# Fitting a nanobody to a conserved Mycobacterium protein

Target, a conserved protein from Mycobacterium (possibly one domain of it): MPVVVVATLTAKPESVDTVRDILTRAVDDVHREPGCQLYALHETGETFIFVEQWADAEALKAHSGAPAVATMFTAAGEHLVGAPDIKLLQPVPAGDPSKGQLRR

Starting nanobody: EVQLLESGGGEVQPGGSLRLSCAASGFTFDPIFDSWYRQAPGKQREWVSYIFSGPIKNYAESVKGRFTISRDNAKNTLYLQMSSLRAEDTAVYYCAKLFLSDDDVINPEDGEVWGQGTLVTVKP

Predicted complex (target, then binder):
């Protein structure tokens, strides 16, 4: 069963550019992780949001212990204002498959 | 069902120390995040510290150098060692943990779990 994650990270105001660089550098490595179906970074102001899809909860668990995310939090940690807000979601596919879910 | 229970709160003089504990029970596996939050009377809850994925620790600016977060996996217990306490540290302290099982699917036990809180009072 696919798992969708919405992870919100808030940068310190003086660190927005630094955080963007750190998070962006992680993306290629995360895309190579087994079961990664979507890992897409978004921003507004000081807020960064990853919209993610993983093949199953096991793949997401493996991601949480993987080198890419460990490196990302090691580098970004002092630049963030708090712990990430993480929502774990199940897809509810509806309507047109190309519009009613993130990935098939 | 996973439950979290904080302990170690109490009254302390300014400059004093306390160690808070957060014991997890129920089925448990290593959490992705272990966090401490606090809420002073009449204020919004604020983040204090977290551990991510083992060795990665971060602290709110207001507590850096005074508080130390740690975890004992054998005891399923998260700690917050507080030193050089100030009146503004008076609050109910909560632990929170983000769990994700190894299962194929999201289980009802997956996600963020909160404790009931322990009161820390630093005398004015």
């Amino acid at each position: 069963m696919p798992v969708v994650v919405v992870a919100t990270l808030t940068a310190k105001p003086e660190s927005v550019d630094t955080v963007r660089d750190i998070l962006t550098r992680a993306v290629d490595d995360v895309h190579r992780e087994p079961g990664c179906q979507l890992y897409a970074l978004h921003e507004t102001g000081e807020t960064f949001i990853f919209v993610e899809q993983w093949a199953d909860a096991e793949a997401l668990k493996a991601h949480s212990g993987a080198p890419a995310v460990a490196t990302m939090f090691t580098a970004a940690g002092e630049h963030l204002v708090g712990a990430p807000d993480i929502k774990l979601l199940q897809p509810v596919p509806a309507g047109d498959p190309s519009k009613g879910q993130l990935r098939r | 069902e996973v439950q979290l229970l904080e302990s170690g709160g109490g009254e302390v003089q300014p400059g004093g120390s306390l160690r808070l504990s957060c014991a997890a029970s129920g089925f448990t596996f290593d959490p992705i995040f272990d966090s401490w939050y606090r809420q002073a009377p009449g204020k919004q809850r604020e983040w204090v510290s977290y551990i991510f994925s083992g060795p990665i620790k971060n602290y709110a600016e207001s507590v850096k150098g005074r508080f130390t977060i740690s975890r004992d996996n054998a005891k399923n217990t998260l700690y917050l060692q507080m030193s050089s306490l100030r009146a503004e540290d008076t609050a109910v302290y909560y632990c929170a943990k983000l769990f994700l099982s190894d299962d194929d699917v999201i289980n009802p036990e997956d996600g963020e779990v909160w404790g009931q809180g322990t009161l820390v009072t630093v005398k004015p």

The site spans helices, loops and strands. The nanobody's CDR2 lies against target Val69, Ala70, Phe73 and the Gly82–Pro84 loop, with CDR1 alongside. CDR3 reaches target Leu60, Lys61, Ile86, Leu88 and the N-terminus.

Every structure and outcome here is computed, not measured. Each step mutates the template, meaning the best design so far. Numbering is sequential along each chain and follows no antibody scheme.

## The helical face and the Gly82–Pro84 loop

Q: Step 1 combines Phe52Tyr and Ser53Gly. Is predicted binding tighter or looser than the template's?

A: Neither, so the template stays. Tyr52 keeps target Val69 and Phe73 and adds Ser64 and Ile86, while Gly53 gives up a hydrogen bond to the target's Ser64 backbone. Nearby packing also shifts, and gains may offset losses.

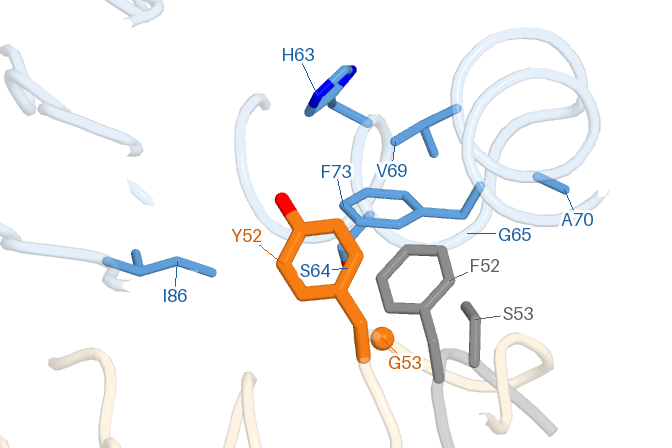
Phe52Tyr and Ser53Gly near target Ser64, Val69 and Phe73, with old side chains gray, new ones orange and target residues blue. Here and below, any dashes link polar atoms that lie close in one sampled model; the discussion ignores those that don't recur across predictions.

Q: Up, down or flat: predicted binding after Leu100Val in step 2?

A: Flat, and the template keeps leucine. Valine preserves the packing against target Leu60 and Lys61 and the backbone hydrogen bond to Lys61, so a shorter aliphatic group seems sufficient here.

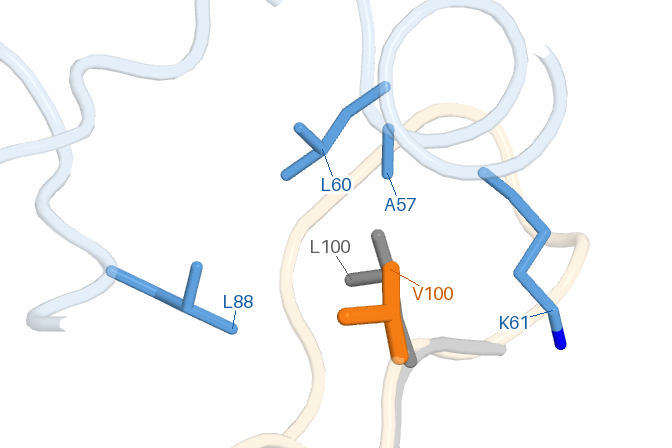
Leu100Val beside target Leu60 and Lys61.

Q: Would Ser35Met with Tyr50Glu, in step 3, change modelled binding?

A: Yes, it becomes far weaker. Tyr50 originally rests on target Gly82, Ala83 and Pro84, while Ser35 only grazes Ala83. The variant cannot be placed reliably, so its contacts are unknown. Trading a ring for a charge beside this nonpolar loop may be costly, but neither mutation is tested alone.

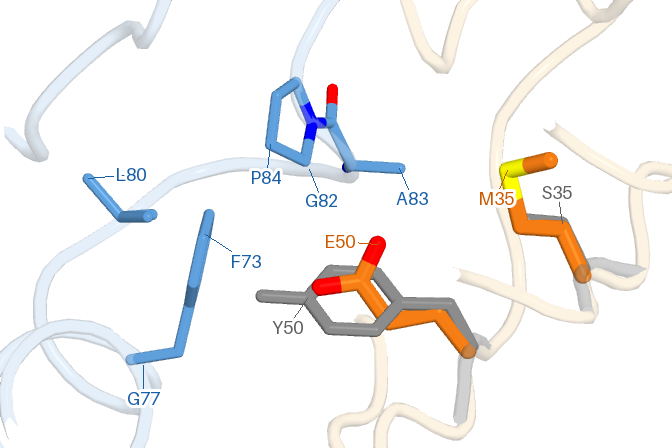
Tyr50Glu and Ser35Met, overlaid on the template's pose, near target Ala83 and Pro84.

Q: Step 4 pairs Tyr50Leu with Ser101Met. Is it predicted to at least match the template?

A: No, it falls far short. Again no dependable binding arrangement emerges. Ser101 originally just brushes target Ala57, so losing the Tyr50 ring from the target loop is the likelier cause.

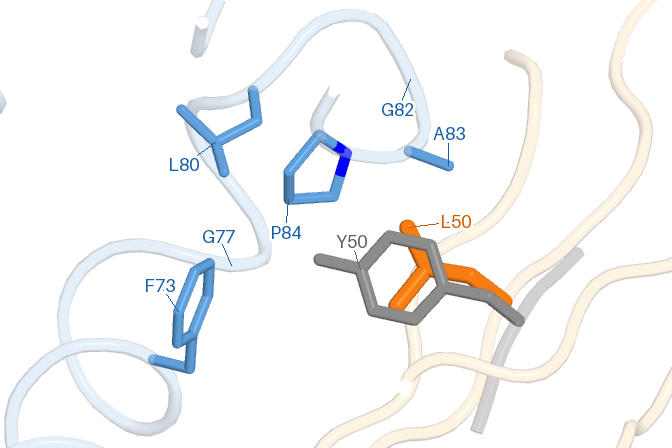
Tyr50Leu near target Gly82, Ala83 and Pro84.

Q: Do Gly54Arg and Phe99Ile, in step 5, give a tighter or looser predicted binder?

A: Tighter, and this becomes the template. Gly54 has no stable contact, whereas Arg54 hydrogen-bonds to the backbone of target Gly65. Binder residue 99 hardly meets target Leu88 in either form. Arginine's reach plausibly explains the gain, though the mutations come together and other packing shifts too.

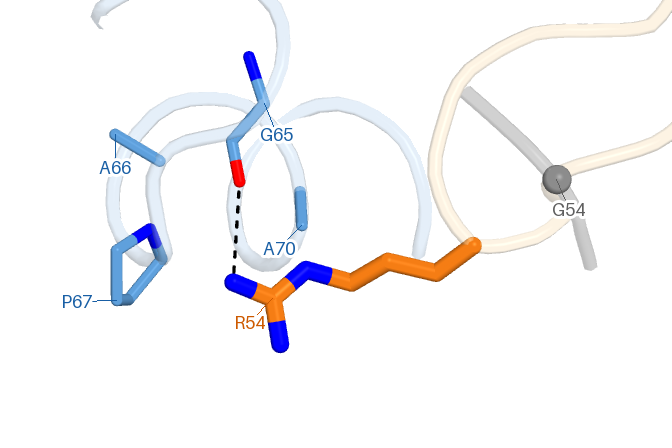
Gly54Arg beside target Gly65, Pro67 and Ala70.

Q: Does Phe33Val, in step 6, send predicted binding up, down or nowhere?

A: Down. Phe33 lies against target Ala83 and Pro84, and valine, probably too short, makes no lasting contact. Binder Phe52 picks up Pro84, apparently without making good the loss.

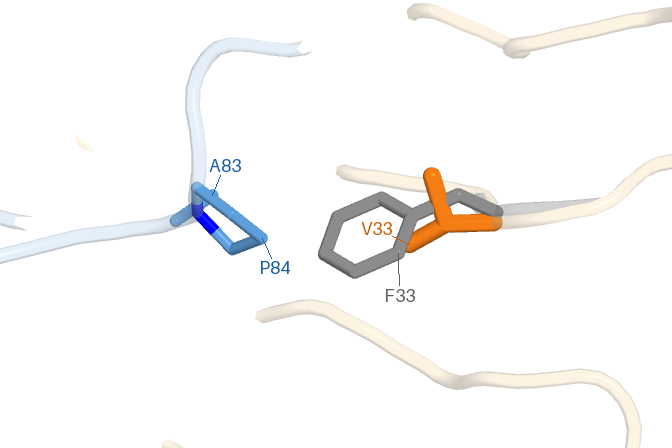
Phe33Val beside target Ala83 and Pro84.

Q: Would Ser53Gly alone, in step 7, alter predicted binding?

A: Yes, it weakens. In this template Ser53 only skims target Ser64 and Gly65, and glycine loses even that. Such faint contacts do little to explain the result.

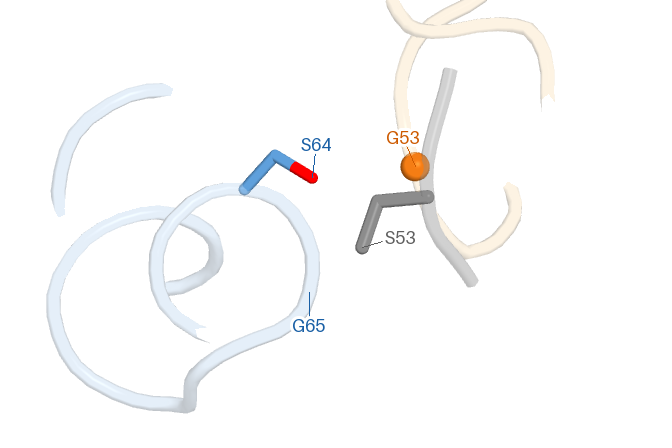
Ser53Gly beside target Ser64 and Gly65.

## Around target Phe73 and Leu60

Q: Does step 8, Ile56Phe with Leu98Ile, meet the template's predicted standard?

A: No, it falls short. Ile56 sits on target Ala70 and Phe73, but the bulkier phenylalanine meets Thr74 instead. Ile98 keeps target Leu88 and loses Ile86. Both replacements are hydrophobic, suggesting a problem of shape at one position or both.

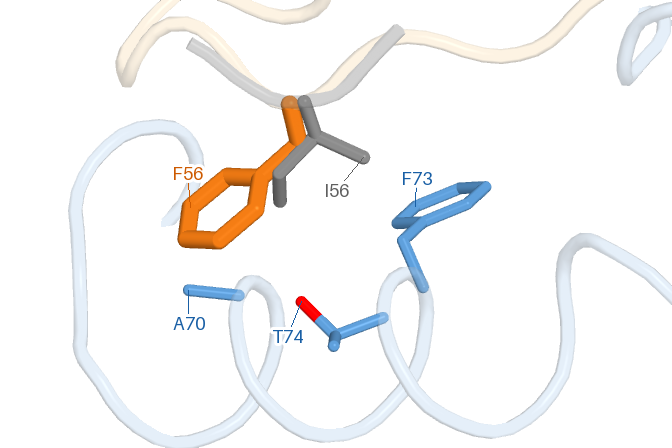
Ile56Phe near target Ala70, Phe73 and Thr74.

Q: In step 9, is the Leu100Trp variant modelled as tighter or looser?

A: Far looser. Leu100 nestles among target Ala57, Leu60, Lys61 and Leu88, with a backbone hydrogen bond to Lys61. Tryptophan retains only Leu60 and Leu88, and packing on the target's Gly82–Pro84 loop shifts too. The large ring may push the binder out of position.

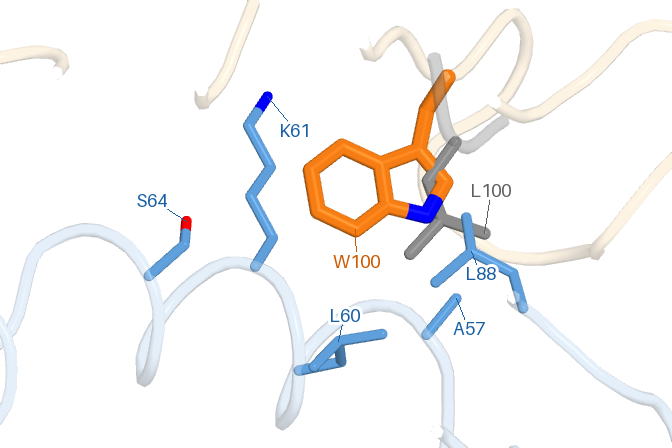
Leu100Trp among target Ala57, Leu60, Lys61 and Leu88.

Q: Up, down or flat: computed binding after Ile56Val and Asn58Arg in step 10?

A: Up, and both enter the template. Val56 preserves the contacts with target Ala70 and Phe73. Where Asn58 simply rests on target Gly77, Arg58 also hydrogen-bonds to the backbones of Gly77, Leu80 and Gly82 and forms a salt bridge with Glu78. Arginine suits the exposed carbonyls at a helix end and probably drives the gain, although it is not tested alone.

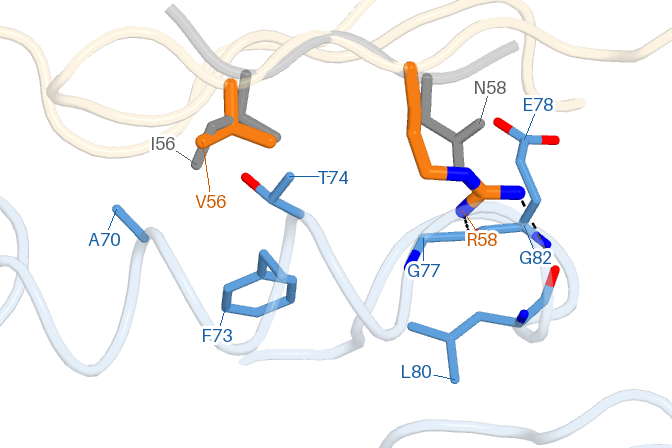
Asn58Arg and Ile56Val near target Phe73, Gly77, Glu78, Leu80 and Gly82.

Q: Would Leu100Glu, in step 11, make any difference to expected binding?

A: Yes, it is much weaker. Glutamate touches target Leu60 and Lys61 and hydrogen-bonds to the Lys61 backbone, but loses leucine's packing on Ala57 and Leu88. A charge seems poorly suited to this largely hydrophobic patch.

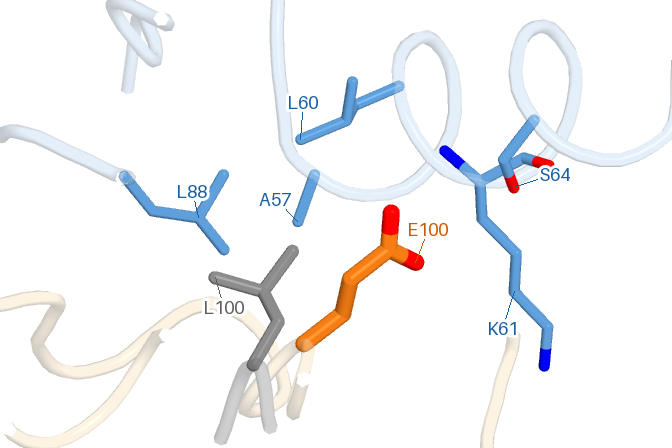
Leu100Glu among target Ala57, Leu60, Lys61 and Leu88.

Q: Step 12 tries Ile32Met with Tyr50Leu. Is predicted binding at least as good as the template's?

A: No, it is far worse. Met32 packs against target Leu60 and Ser64, where isoleucine only grazes Ser64. However, Leu50 keeps target Ala83 without Pro84, binder Val56 loses Phe73, and binder Arg58 loses its hydrogen bonds to Gly77 and Gly82. Tyr50 may help position its neighbours, though Met32 could share the blame.

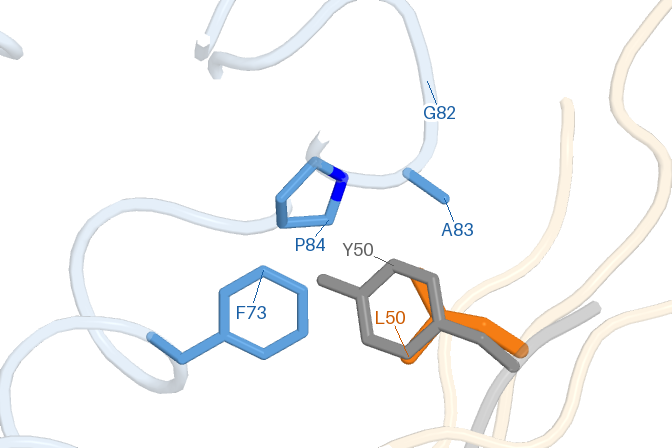
Tyr50Leu near target Phe73, Ala83 and Pro84.

Q: Is Val56Leu, in step 13, predicted to tighten or loosen binding?

A: To loosen it. Leucine holds target Phe73 but loses Ala70, and binder Tyr50 slips off target Pro84. Together with step 8, this suggests that position 56 prefers side chains branched close to the backbone, like valine and isoleucine.

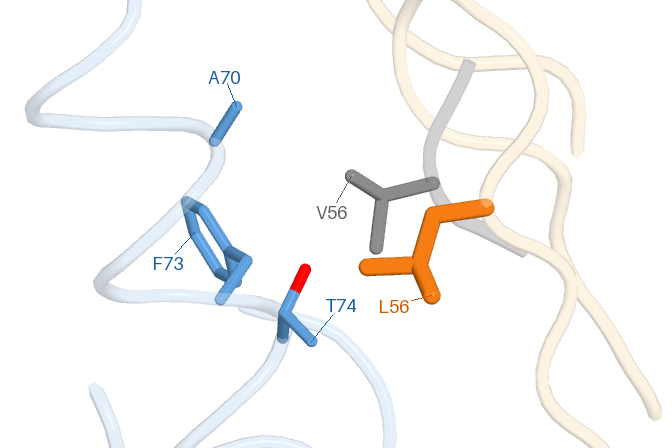
Val56Leu near target Ala70, Phe73 and Thr74.

## Around target Ser64 and Leu88

Q: Up, down or flat: modelled binding after Arg54Val in step 14?

A: Flat, so Arg54 stays. Valine loses the hydrogen bond to target Gly65 and the contact with Pro67, but packs against Gly65 and Ala70. Binder Ser53 gains hydrogen bonds to target Ser64 and the Gly65 backbone, which may compensate.

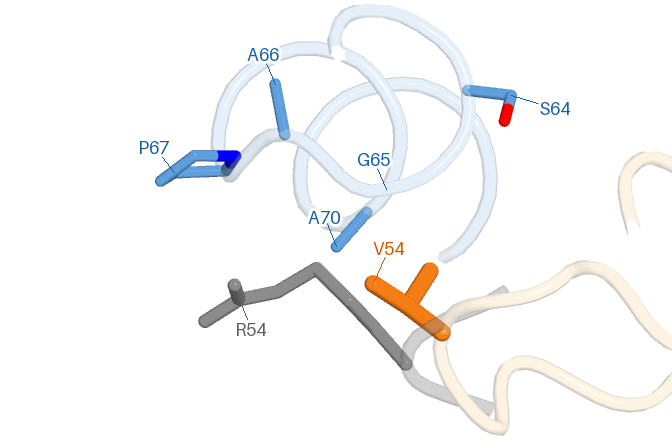
Arg54Val beside target Gly65, Pro67 and Ala70.

Q: Would Ser53Gly change predicted binding on the current template, in step 15?

A: Yes, it strengthens, and Gly53 joins the template. Either residue only brushes target Ser64 and Gly65, and binder Val56 loses target Phe73, so the contacts offer no explanation. Since step 7 the template has acquired Val56 and Arg58, and glycine's flexibility may suit this altered loop.

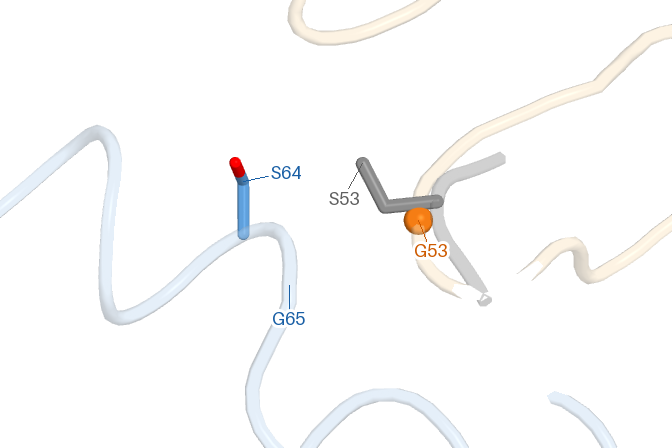
Ser53Gly near target Ser64 and Gly65.

Q: Step 16 combines Phe52Tyr and Asp110Gly. Does predicted binding reach the template's level?

A: No, it falls short. Tyr52 adds target Ser64 to Val69 and Phe73, and Gly110 forms a backbone hydrogen bond with target Leu88, where aspartate has no steady contact. Elsewhere CDR3 loses a hydrogen bond to target Lys61 and packing on Met1 and Val3. A rearranged CDR3 may cost more than it gains.

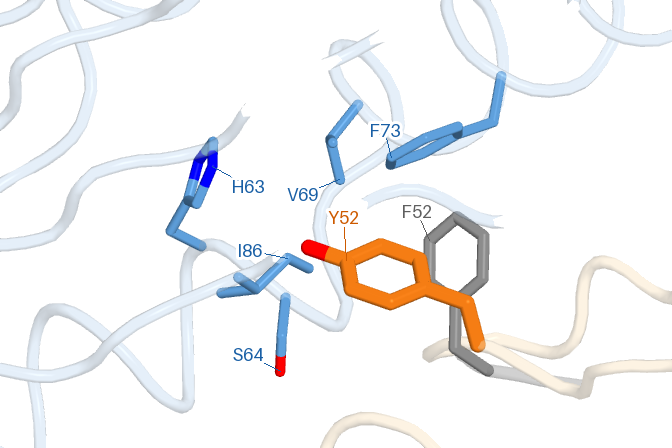
Phe52Tyr near target Ser64, Val69 and Phe73.

Q: With Phe52Tyr and Leu100Ala, in step 17, is modelled binding tighter or looser?

A: Far looser. Tyr52 again adds target Ser64, but Ala100 scarcely reaches target Ala57, Leu60 and Leu88 and loses the hydrogen bond to Lys61. CDR3 also releases target Met1 and Gln90. An underfilled hydrophobic patch is the likely cause, though Tyr52 may contribute.

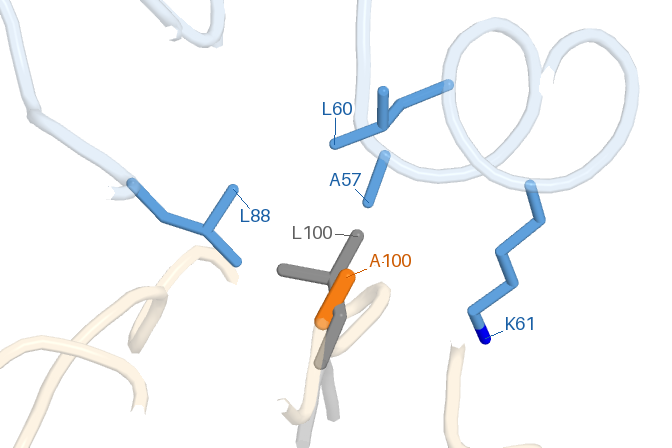
Leu100Ala among target Ala57, Leu60, Lys61 and Leu88.

## The whole interface

The best design overall is the template from step 15: EVQLLESGGGEVQPGGSLRLSCAASGFTFDPIFDSWYRQAPGKQREWVSYIFGRPVKRYAESVKGRFTISRDNAKNTLYLQMSSLRAEDTAVYYCAKLILSDDDVINPEDGEVWGQGTLVTVKP

It carries Ser53Gly, Gly54Arg, Ile56Val, Asn58Arg and Phe99Ile. It is predicted to bind far better than the starting nanobody, with a confidently modelled interface.

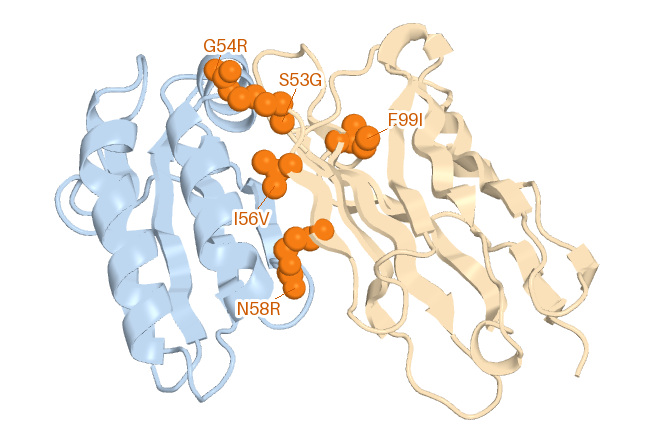
The final complex, with the target pale blue, the binder pale orange and side chains that differ from the start as orange spheres.

The predictions favor an aromatic centre, with binder Phe33, Tyr50 and Phe52 covering target Ala83, Pro84, Ile86, Val69 and Phe73. In CDR3 they favor a medium aliphatic residue at position 100, leucine or possibly valine, against target Leu60, with Leu98 retained on target Ile86 and Leu88. Position 56 does best with valine or isoleucine against target Ala70.

Around this centre, the favored designs hydrogen-bond to the target backbone, notably from binder Arg58 to Gly77, Leu80 and Gly82. Position 54 accepts arginine or valine, while glycine at 53 helps only in the design containing Val56 and Arg58. The final model also has salt bridges from binder Asp30 and Asp102 to target Lys61, and from binder Lys64 to target Glu78, though no step tests them.

The predictions argue against shrinking Phe33, placing leucine or phenylalanine at 56, or making position 100 bulky, acidic or tiny. They also favor keeping Tyr50, since every variant that replaces it, always alongside another mutation, is modelled as far worse.